Target, a DUF3892 domain-containing protein from Clostridium: MEENLKITKLVKQGGRIVGYELSNGHQIDKTAAVYMTKSGEITNVTLINNFDGSVGLAPYDKNLKDLPVIVIHS
Binder at the start, a 72-residue three-helix minibinder: NNLSPEERARQELLPYIERLKELHKRLKKAGGKERKRIKRQMKKVKKEVMKIIRKNGLDQWEVIQEHLEYMQ

Modelled complex:
């Protein structure tokens, strides 16, 4: 897949981010987001080591927090 | 009390963030072995910060993005 995808919406449940919506309309969970960022498919975030040494996502800029939110109700 | 997980984490983190700021100020003036001790203390505080972030079901970037320049 040579398409450059971007995270365009946050998916929240219970006030927590549980996944993301991509520019192609697909929704993915956090684990898939890490893998797709590692493979270069998602281009508006990068991988970092968190303070505890775990791998996490980081936005290139602060706009990720301001994305539209899709709320999942249980 | 209807605080979101993010709001709750930020409130719990306040004293730890203030501690990191203080340690950072001291690090700028320190040399030699004192720098190592301060960095070790900062590492311990960072671990506590992550415990609080995880306790609230969050990722690091959601809570402390704006504080990262203090923590390098």
């Amino acid at each position: 897949m040579e398409e450059n995808l971007k995270i365009t919406k946050l998916v929240k449940q219970g006030g927590r981010i549980v996944g993301y919506e991509l520019s192609n309309g697909h929704q993915i969970d956090k684990t898939a987001a890490v893998y797709m960022t590692k493979s270069g498919e998602i281009t508006n975030v990068t991988l970092i080591n968190n303070f505890d040494g775990s791998v996490g996502l980081a936005p290139y800029d602060k706009n990720l927090k301001d994305l539209p939110v899709i709320v999942i109700h249980s | 009390n209807n605080l979101s997980p993010e709001e709750r984490a930020r409130q719990e983190l306040l004293p730890y963030i203030e501690r990191l700021k203080e340690l950072h100020k001291r690090l700028k003036k320190a040399g030699g072995k004192e720098r190592k001790r301060i960095k070790r203390q900062m590492k311990k505080v960072k671990k506590e910060v992550m415990k609080i972030i995880r306790k609230n079901g969050l990722d690091q970037w959601e809570v402390i993005q704006e504080h990262l320049e203090y923590m390098q």

The site on the target mixes greasy and charged ground. F51 is its most exposed hydrophobic feature from the binder's point of view, with N50 and D52 on either side. Elsewhere lie I17, P59 and L64, and around them the positive charges of K12, R16, K30 and K65.

The starting binder meets this surface mostly with helices 2 and 3. On helix 2, K46, V49 and M50 gather at F51. On helix 3, W61 rests against the target's I17, P59, L64 and K65, while Q60 and I64 reach F51. In the loop between these helices, D59 forms a salt bridge with K30.

Structures and outcomes alike are computed, not measured: each effect is read from how well a structure prediction model rates the interface. The starting binder is the first reference, and each step is compared with the reference of the moment.

**Step 1: positions 60 and 65**

The substitutions are Q to E at position 60 and Q to Y at position 65, both on helix 3. In the reference, Q60 contacts N50 and F51 and hydrogen-bonds to the backbone of F51; Q65 lies against P59.

The predicted effect is negative, and the reference stays. The model finds no reliable placement for the new side chains, so their contacts cannot be compared. One plausible factor is that both positions lose a polar, uncharged amide.

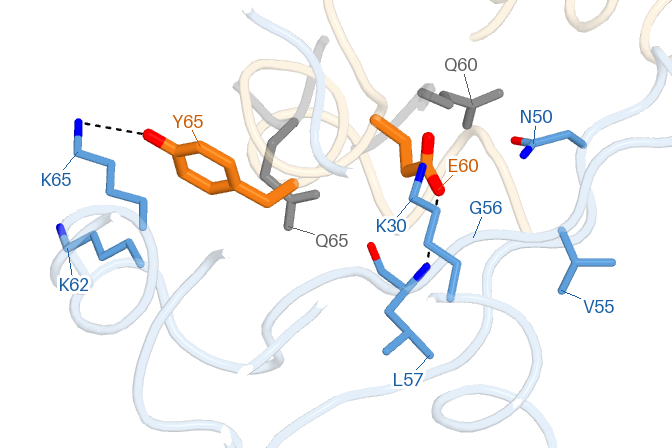
Q to E at position 60 and Q to Y at position 65, with the old side chains gray, the new ones orange and target residues including K30, N50, L57 and K65 blue. Here and below, any dashes link polar atoms that lie close in one sampled model; the text goes by what most predictions agree on, which may be fewer bonds.

**Step 2: position 64**

Here I becomes A at position 64, on helix 3. The isoleucine sits against F51.

A large predicted loss follows, and the reference is kept. The variant's interface is not predicted reliably. Alanine offers much less hydrophobic surface than isoleucine, which probably weakens the contact with F51 in this context.

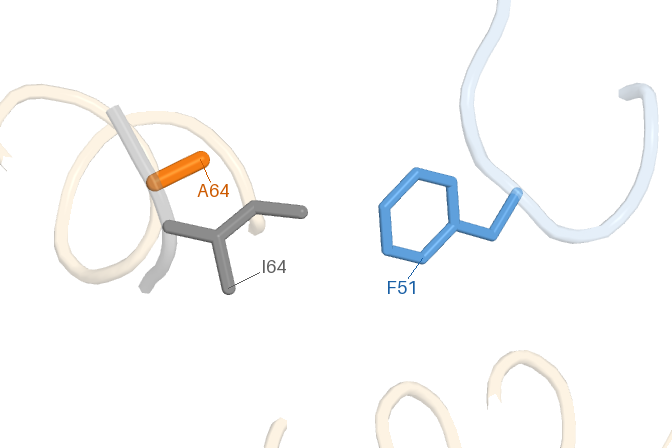
I to A at position 64, beside the target's F51.

**Step 3: positions 61, 64 and 67**

Three substitutions on helix 3 come together: W to E at position 61, I to A at position 64 and H to F at position 67. W61 covers the target's I17, P59, L64 and K65, I64 touches F51, and H67 has no steady contact.

The predicted effect is positive, and all three changes enter the new reference. The binder shifts on the target. E61 now forms a salt bridge with K30 and hydrogen-bonds to Y20 and to the backbone of L57. A64 still touches F51, and F67 has no steady contact yet. An acid facing K30 is a likely contributor, though the three changes are not separated. The alanine that looks costly alone is evidently tolerated in this company.

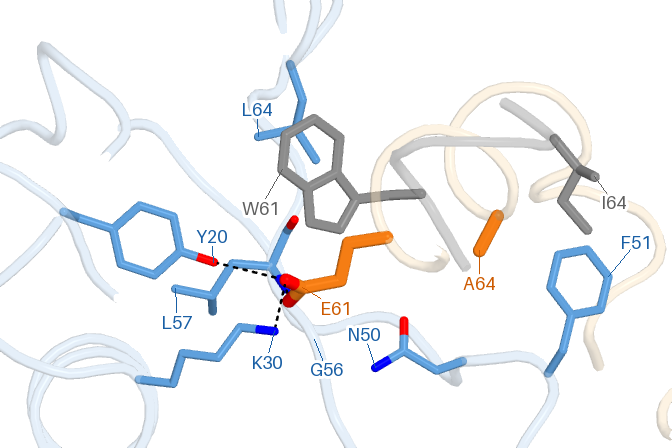
W to E at position 61 and I to A at position 64, with target residues including Y20, K30, F51 and L57.

**Step 4: positions 24 and 66**

The substitutions are H to T at position 24, on helix 1, and E to D at position 66, on helix 3. Neither original residue has a steady contact with the target.

The predicted effect is negative, so the reference is unchanged. T24 still touches nothing, while D66 gains a salt bridge with K65. Elsewhere, Q65 loses hydrogen bonds to the backbone of P59 and K62. The contacts do not show which substitution is responsible.

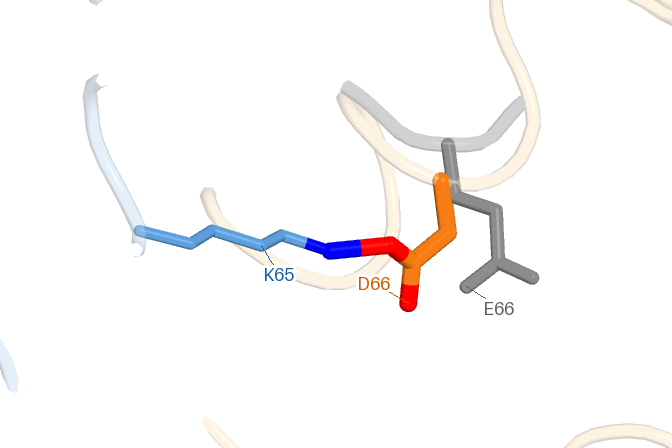
E to D at position 66, near the target's K65.

**Step 5: positions 17 and 33**

On helix 1, I becomes F at position 17; on helix 2, K becomes E at position 33. Neither original side chain has a steady contact.

The model predicts a gain, and both substitutions are carried forward. F17 just reaches F51, and E33 remains clear of the target. The larger aromatic side chain may add some hydrophobic surface near F51, but the contact is marginal and the two changes are not tested apart.

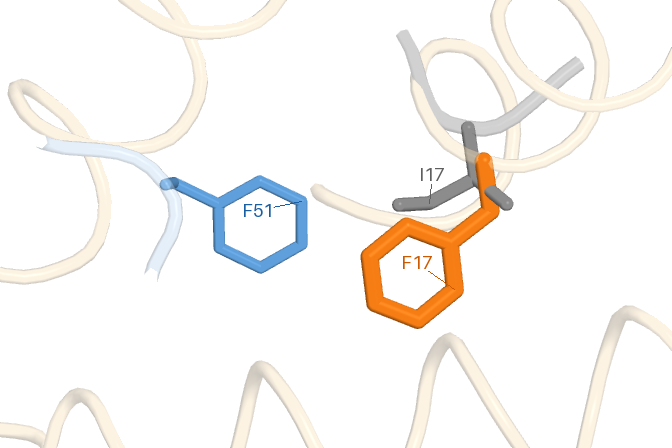
I to F at position 17 of the binder, near the target's F51.

**Step 6: positions 20, 60 and 65**

This step combines L to I at position 20, Q to R at position 60 and Q to F at position 65. L20, on helix 1, touches F51. Q60 touches N50. Q65 contacts A58 and N63 and hydrogen-bonds to the backbone of K62 and L64.

The predicted loss is large, and the reference stands. I20 keeps F51. R60 pairs with D52 and hydrogen-bonds to S54, but it also sits near K30, a like charge. F65 touches A58, P59 and K62 without the hydrogen bonds of glutamine. Giving up that polar side chain is a likely part of the cost.

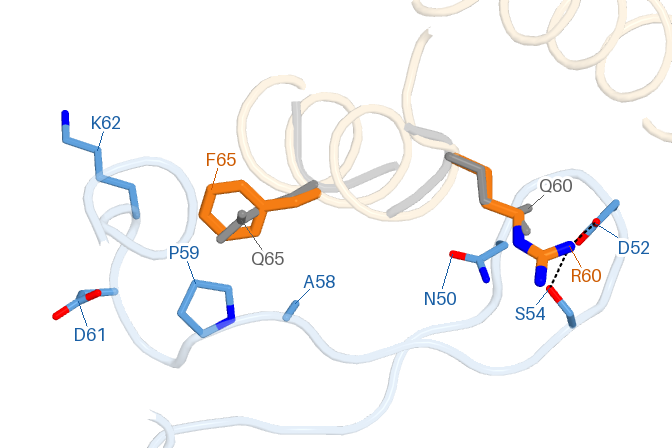
Q to R at position 60 and Q to F at position 65, with target residues including N50, D52, A58 and K62.

**Step 7: positions 61 and 62**

Two neighbouring acids on helix 3 change: E to Q at position 61 and E to D at position 62. E61 forms a salt bridge with K30 and hydrogen-bonds to N50; E62 forms a salt bridge with K12 and rests against L64 and K65.

The predicted effect is strongly negative, and nothing is carried forward. Q61 hydrogen-bonds to Y20 but has no charge to offer K30. D62 keeps K12, yet loses its contacts with L64 and K65. The missing charge at position 61 is a reasonable suspect.

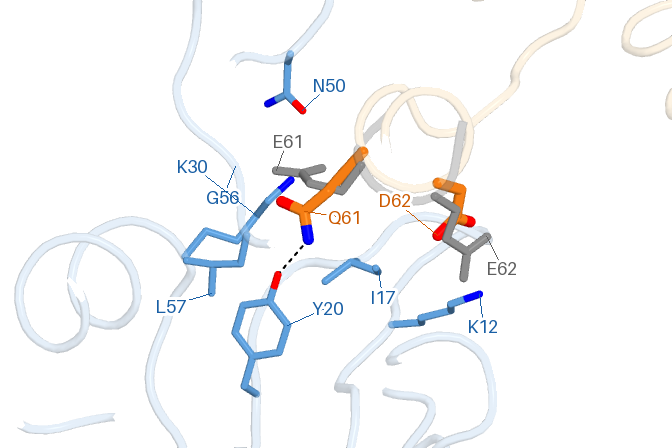
E to Q at position 61 and E to D at position 62, with target residues including K12, Y20 and K30.

**Step 8: the same pair, other side chains**

Now E becomes S at position 61 and E becomes Q at position 62. The reference contacts are those of the previous step: E61 with K30 and N50, E62 with K12, L64 and K65.

Again there is a large predicted loss, and the reference remains. S61 keeps a hydrogen bond to N50, while Q62 has no steady contact. Both negative charges are gone from a neighbourhood rich in lysine, which probably matters.

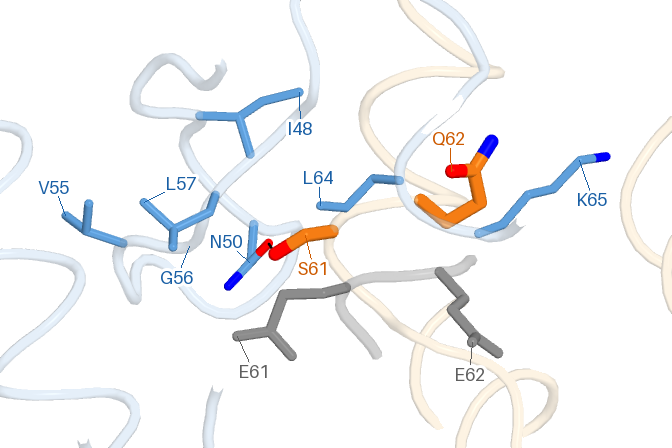
E to S at position 61 and E to Q at position 62, with target residues including N50, L57, L64 and K65.

**Step 9: position 58**

A single substitution, L to K at position 58, falls in the loop before helix 3. L58 makes only slight contact with R16.

The predicted effect is negative, and large for one marginal contact; the reference is kept. The variant has no dependable pose. Lysine brings a positive charge towards R16, so repulsion may contribute.

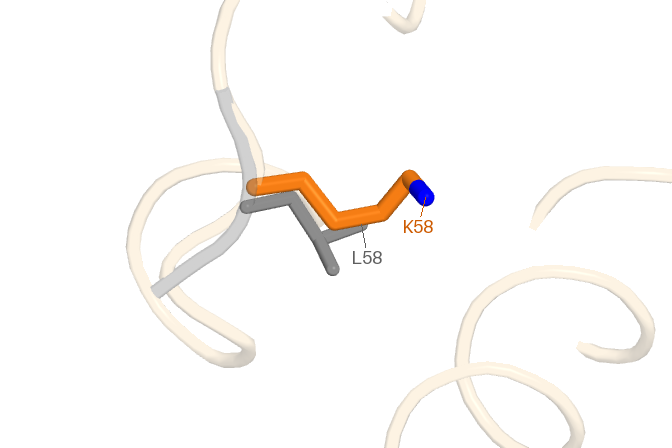
L to K at position 58, with the variant laid onto the earlier design's pose and no target residue close enough to be drawn.

**Step 10: positions 59 and 62**

The substitutions are D to W at position 59, in the loop, and E to N at position 62, on helix 3. D59 contacts R16 and the target's I17, and hydrogen-bonds to the backbone of that I17. E62 pairs with K12 and touches L64 and K65.

A large predicted loss results, and the reference does not move. The new contacts cannot be read with confidence. Both changes remove a negative charge near basic target residues, a likely disadvantage.

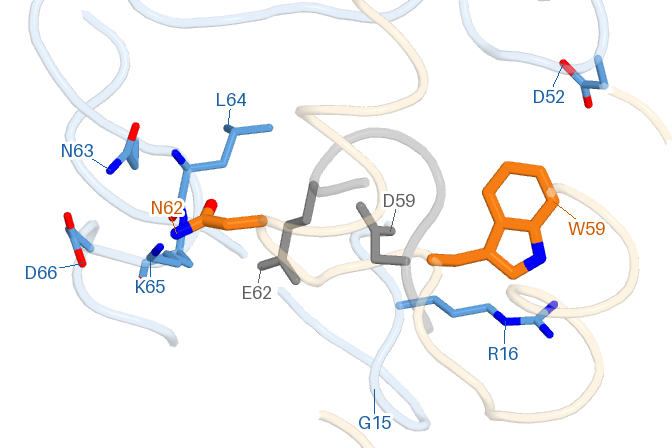
D to W at position 59 and E to N at position 62, laid onto the earlier design's pose, with target residues including R16, L64 and K65.

**Step 11: positions 59 and 63**

Here D becomes M at position 59 and V becomes I at position 63. D59 holds the contacts with R16 and I17 just described, and V63, on helix 3, sits against F51.

The predicted effect is strongly negative, so the reference stays. The model gives no trustworthy interface. Methionine cannot supply the charge of aspartate beside R16; what the extra bulk of isoleucine does is not separated.

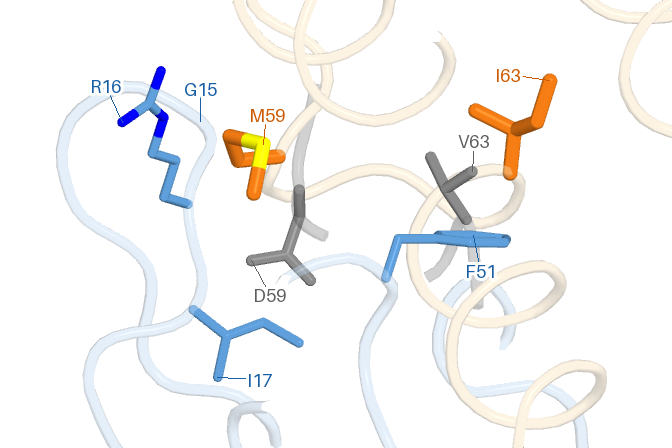
D to M at position 59 and V to I at position 63, laid onto the earlier design's pose, with the target's G15, R16, I17 and F51.

**Step 12: positions 65 and 67**

Both substitutions are on helix 3: Q to L at position 65 and F to V at position 67. Q65 touches A58 and N63 and hydrogen-bonds to the backbone of K62 and L64. F67 now rests against F51.

The model predicts a large loss, and neither change is kept. Its placement of the variant is too uncertain for new contacts to be read. Leucine cannot make glutamine's side-chain hydrogen bonds, which may explain part of the loss.

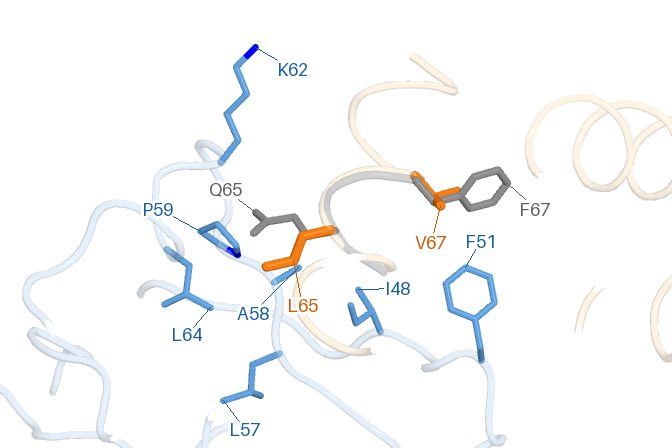
Q to L at position 65 and F to V at position 67, with target residues including F51, A58, K62 and L64.

**Step 13: position 65 alone**

Q becomes N at position 65. The glutamine has the same contacts as in the previous step.

The predicted effect is positive, and N65 joins the reference. Its side chain hydrogen-bonds to the backbone of L57 and touches A58 and L64. Nearby, E61 gains hydrogen bonds to Y20 and to the backbone of L57, while losing N50. Asparagine keeps the amide in a shorter side chain, which seems to suit this spot.

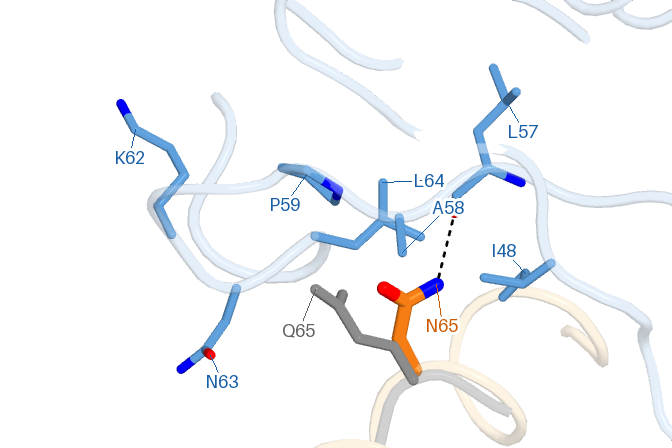
Q to N at position 65, with target residues including L57, A58, N63 and L64.

**Step 14: positions 50 and 66**

The substitutions are M to A at position 50, on helix 2, and E to D at position 66, on helix 3. M50 touches F51 and D52; E66 has no steady contact.

There is a predicted gain, and both changes are carried forward. A50 keeps both of its neighbours despite its smaller size, and D66 forms a salt bridge with K65. That same salt bridge appears in step 4 alongside a predicted loss, so it cannot be the whole explanation, and the contacts do not divide the credit.

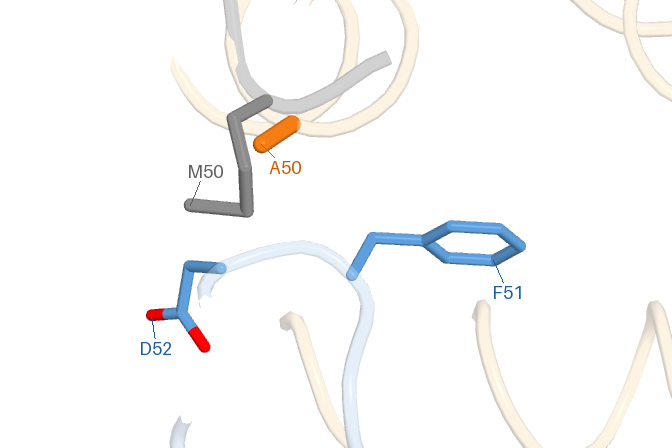
M to A at position 50, near the target's F51 and D52.

**Step 15: positions 59, 61 and 69**

Three substitutions are combined: D to P at position 59, E to L at position 61 and E to K at position 69. D59 contacts R16 and I17. E61 pairs with K30 and hydrogen-bonds to Y20 and to the backbone of L57. E69 hydrogen-bonds to N63.

The predicted loss is large, and the reference is retained. No pose is reliable enough to compare. Leucine has no charge to pair with K30, a probable part of the problem.

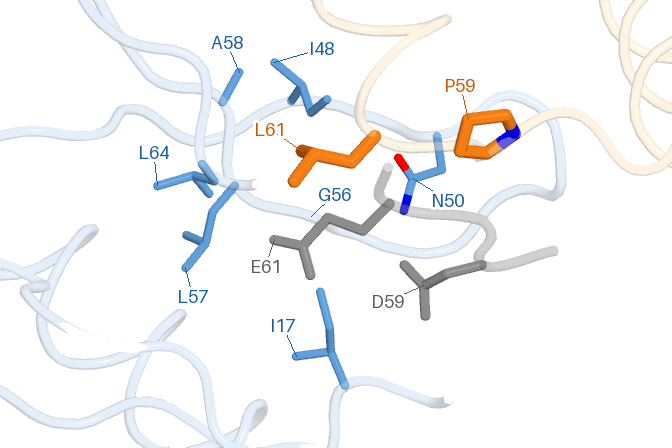
D to P at position 59 and E to L at position 61, with target residues including I17, N50, L57 and L64.

**Step 16: positions 50 and 62**

A becomes M at position 50, restoring the earlier residue, and E becomes R at position 62. A50 touches F51 and D52; E62 forms a salt bridge with K12 and contacts the target's I17.

The predicted effect is strongly negative, and the reference holds. M50 meets the same two residues as alanine. R62 loses K12 and lies near K65, so the reversed charge is the likelier culprit, though the pair is not separated.

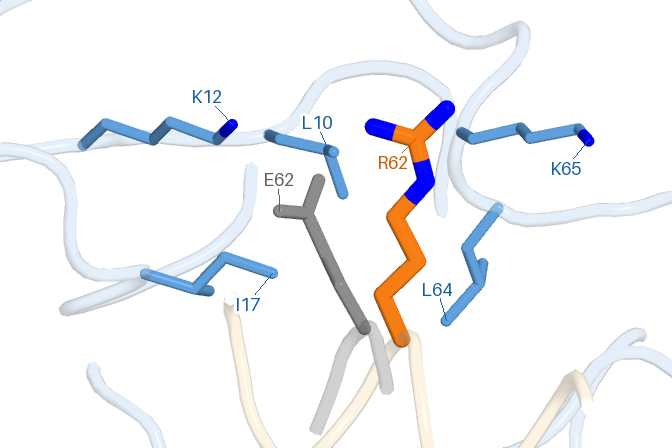
E to R at position 62, with target residues including K12, I17 and K65.

**Step 17: positions 60 and 65**

The substitutions are Q to I at position 60 and N to E at position 65. Q60 touches N50 and D52 and hydrogen-bonds to the backbone of D52; N65 hydrogen-bonds to the backbone of L57 and touches A58 and L64.

The predicted effect is negative, and the reference is unchanged. I60 touches N50, F51 and D52 but cannot form a side-chain hydrogen bond, a likely drawback. E65 hydrogen-bonds to the backbone of L64 instead of L57.

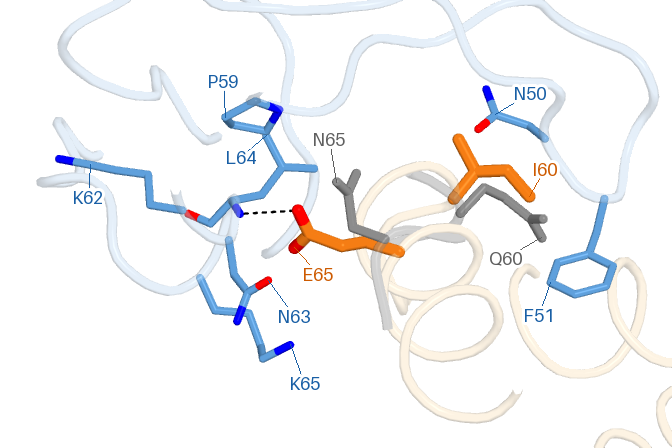
Q to I at position 60 and N to E at position 65, with target residues including N50, F51, N63 and L64.

**What this target wants from a binder**

The best design overall is the reference set in step 14, with a large predicted gain over the start: NNLSPEERARQELLPYFERLKELHKRLKKAGGEERKRIKRQMKKVKKEVAKIIRKNGLDQEEVANDFLEYMQ

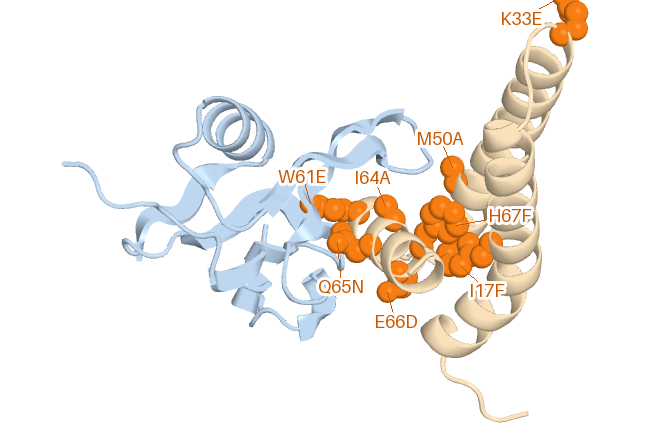
The whole final complex, with the target pale blue, the binder pale orange and the side chains that differ from the start as orange spheres.

The predictions favor a hydrophobic group around F51, built from F17, L20, V49, A50, I53, V63 and F67. Size matters here, but not simply: alanine at position 64 looks costly alone and acceptable beside E61 and F67, while alanine at position 50 arrives in a favorable pair.

Next to that group, the predictions favor negative charge towards the target's basic residues: D59 near R16, E61 with K30 and E62 with K12. Every replacement tried for these acids in the later references coincides with a large predicted loss, although always in combination. D66 can pair with K65, but its own value is unsettled.

Position 65 has the clearest lesson. Asparagine, tested alone, is predicted to improve on glutamine, while the aromatic, leucine and glutamate versions all come out lower in combinations. At position 60, glutamine is the safer choice, since E, R and I each appear in a less favorable set.

What to avoid, on this evidence, is added positive charge facing R16, K12 or K65, as with lysine at position 58 or arginine at position 62, and greasy side chains where the binder needs an acid or an amide.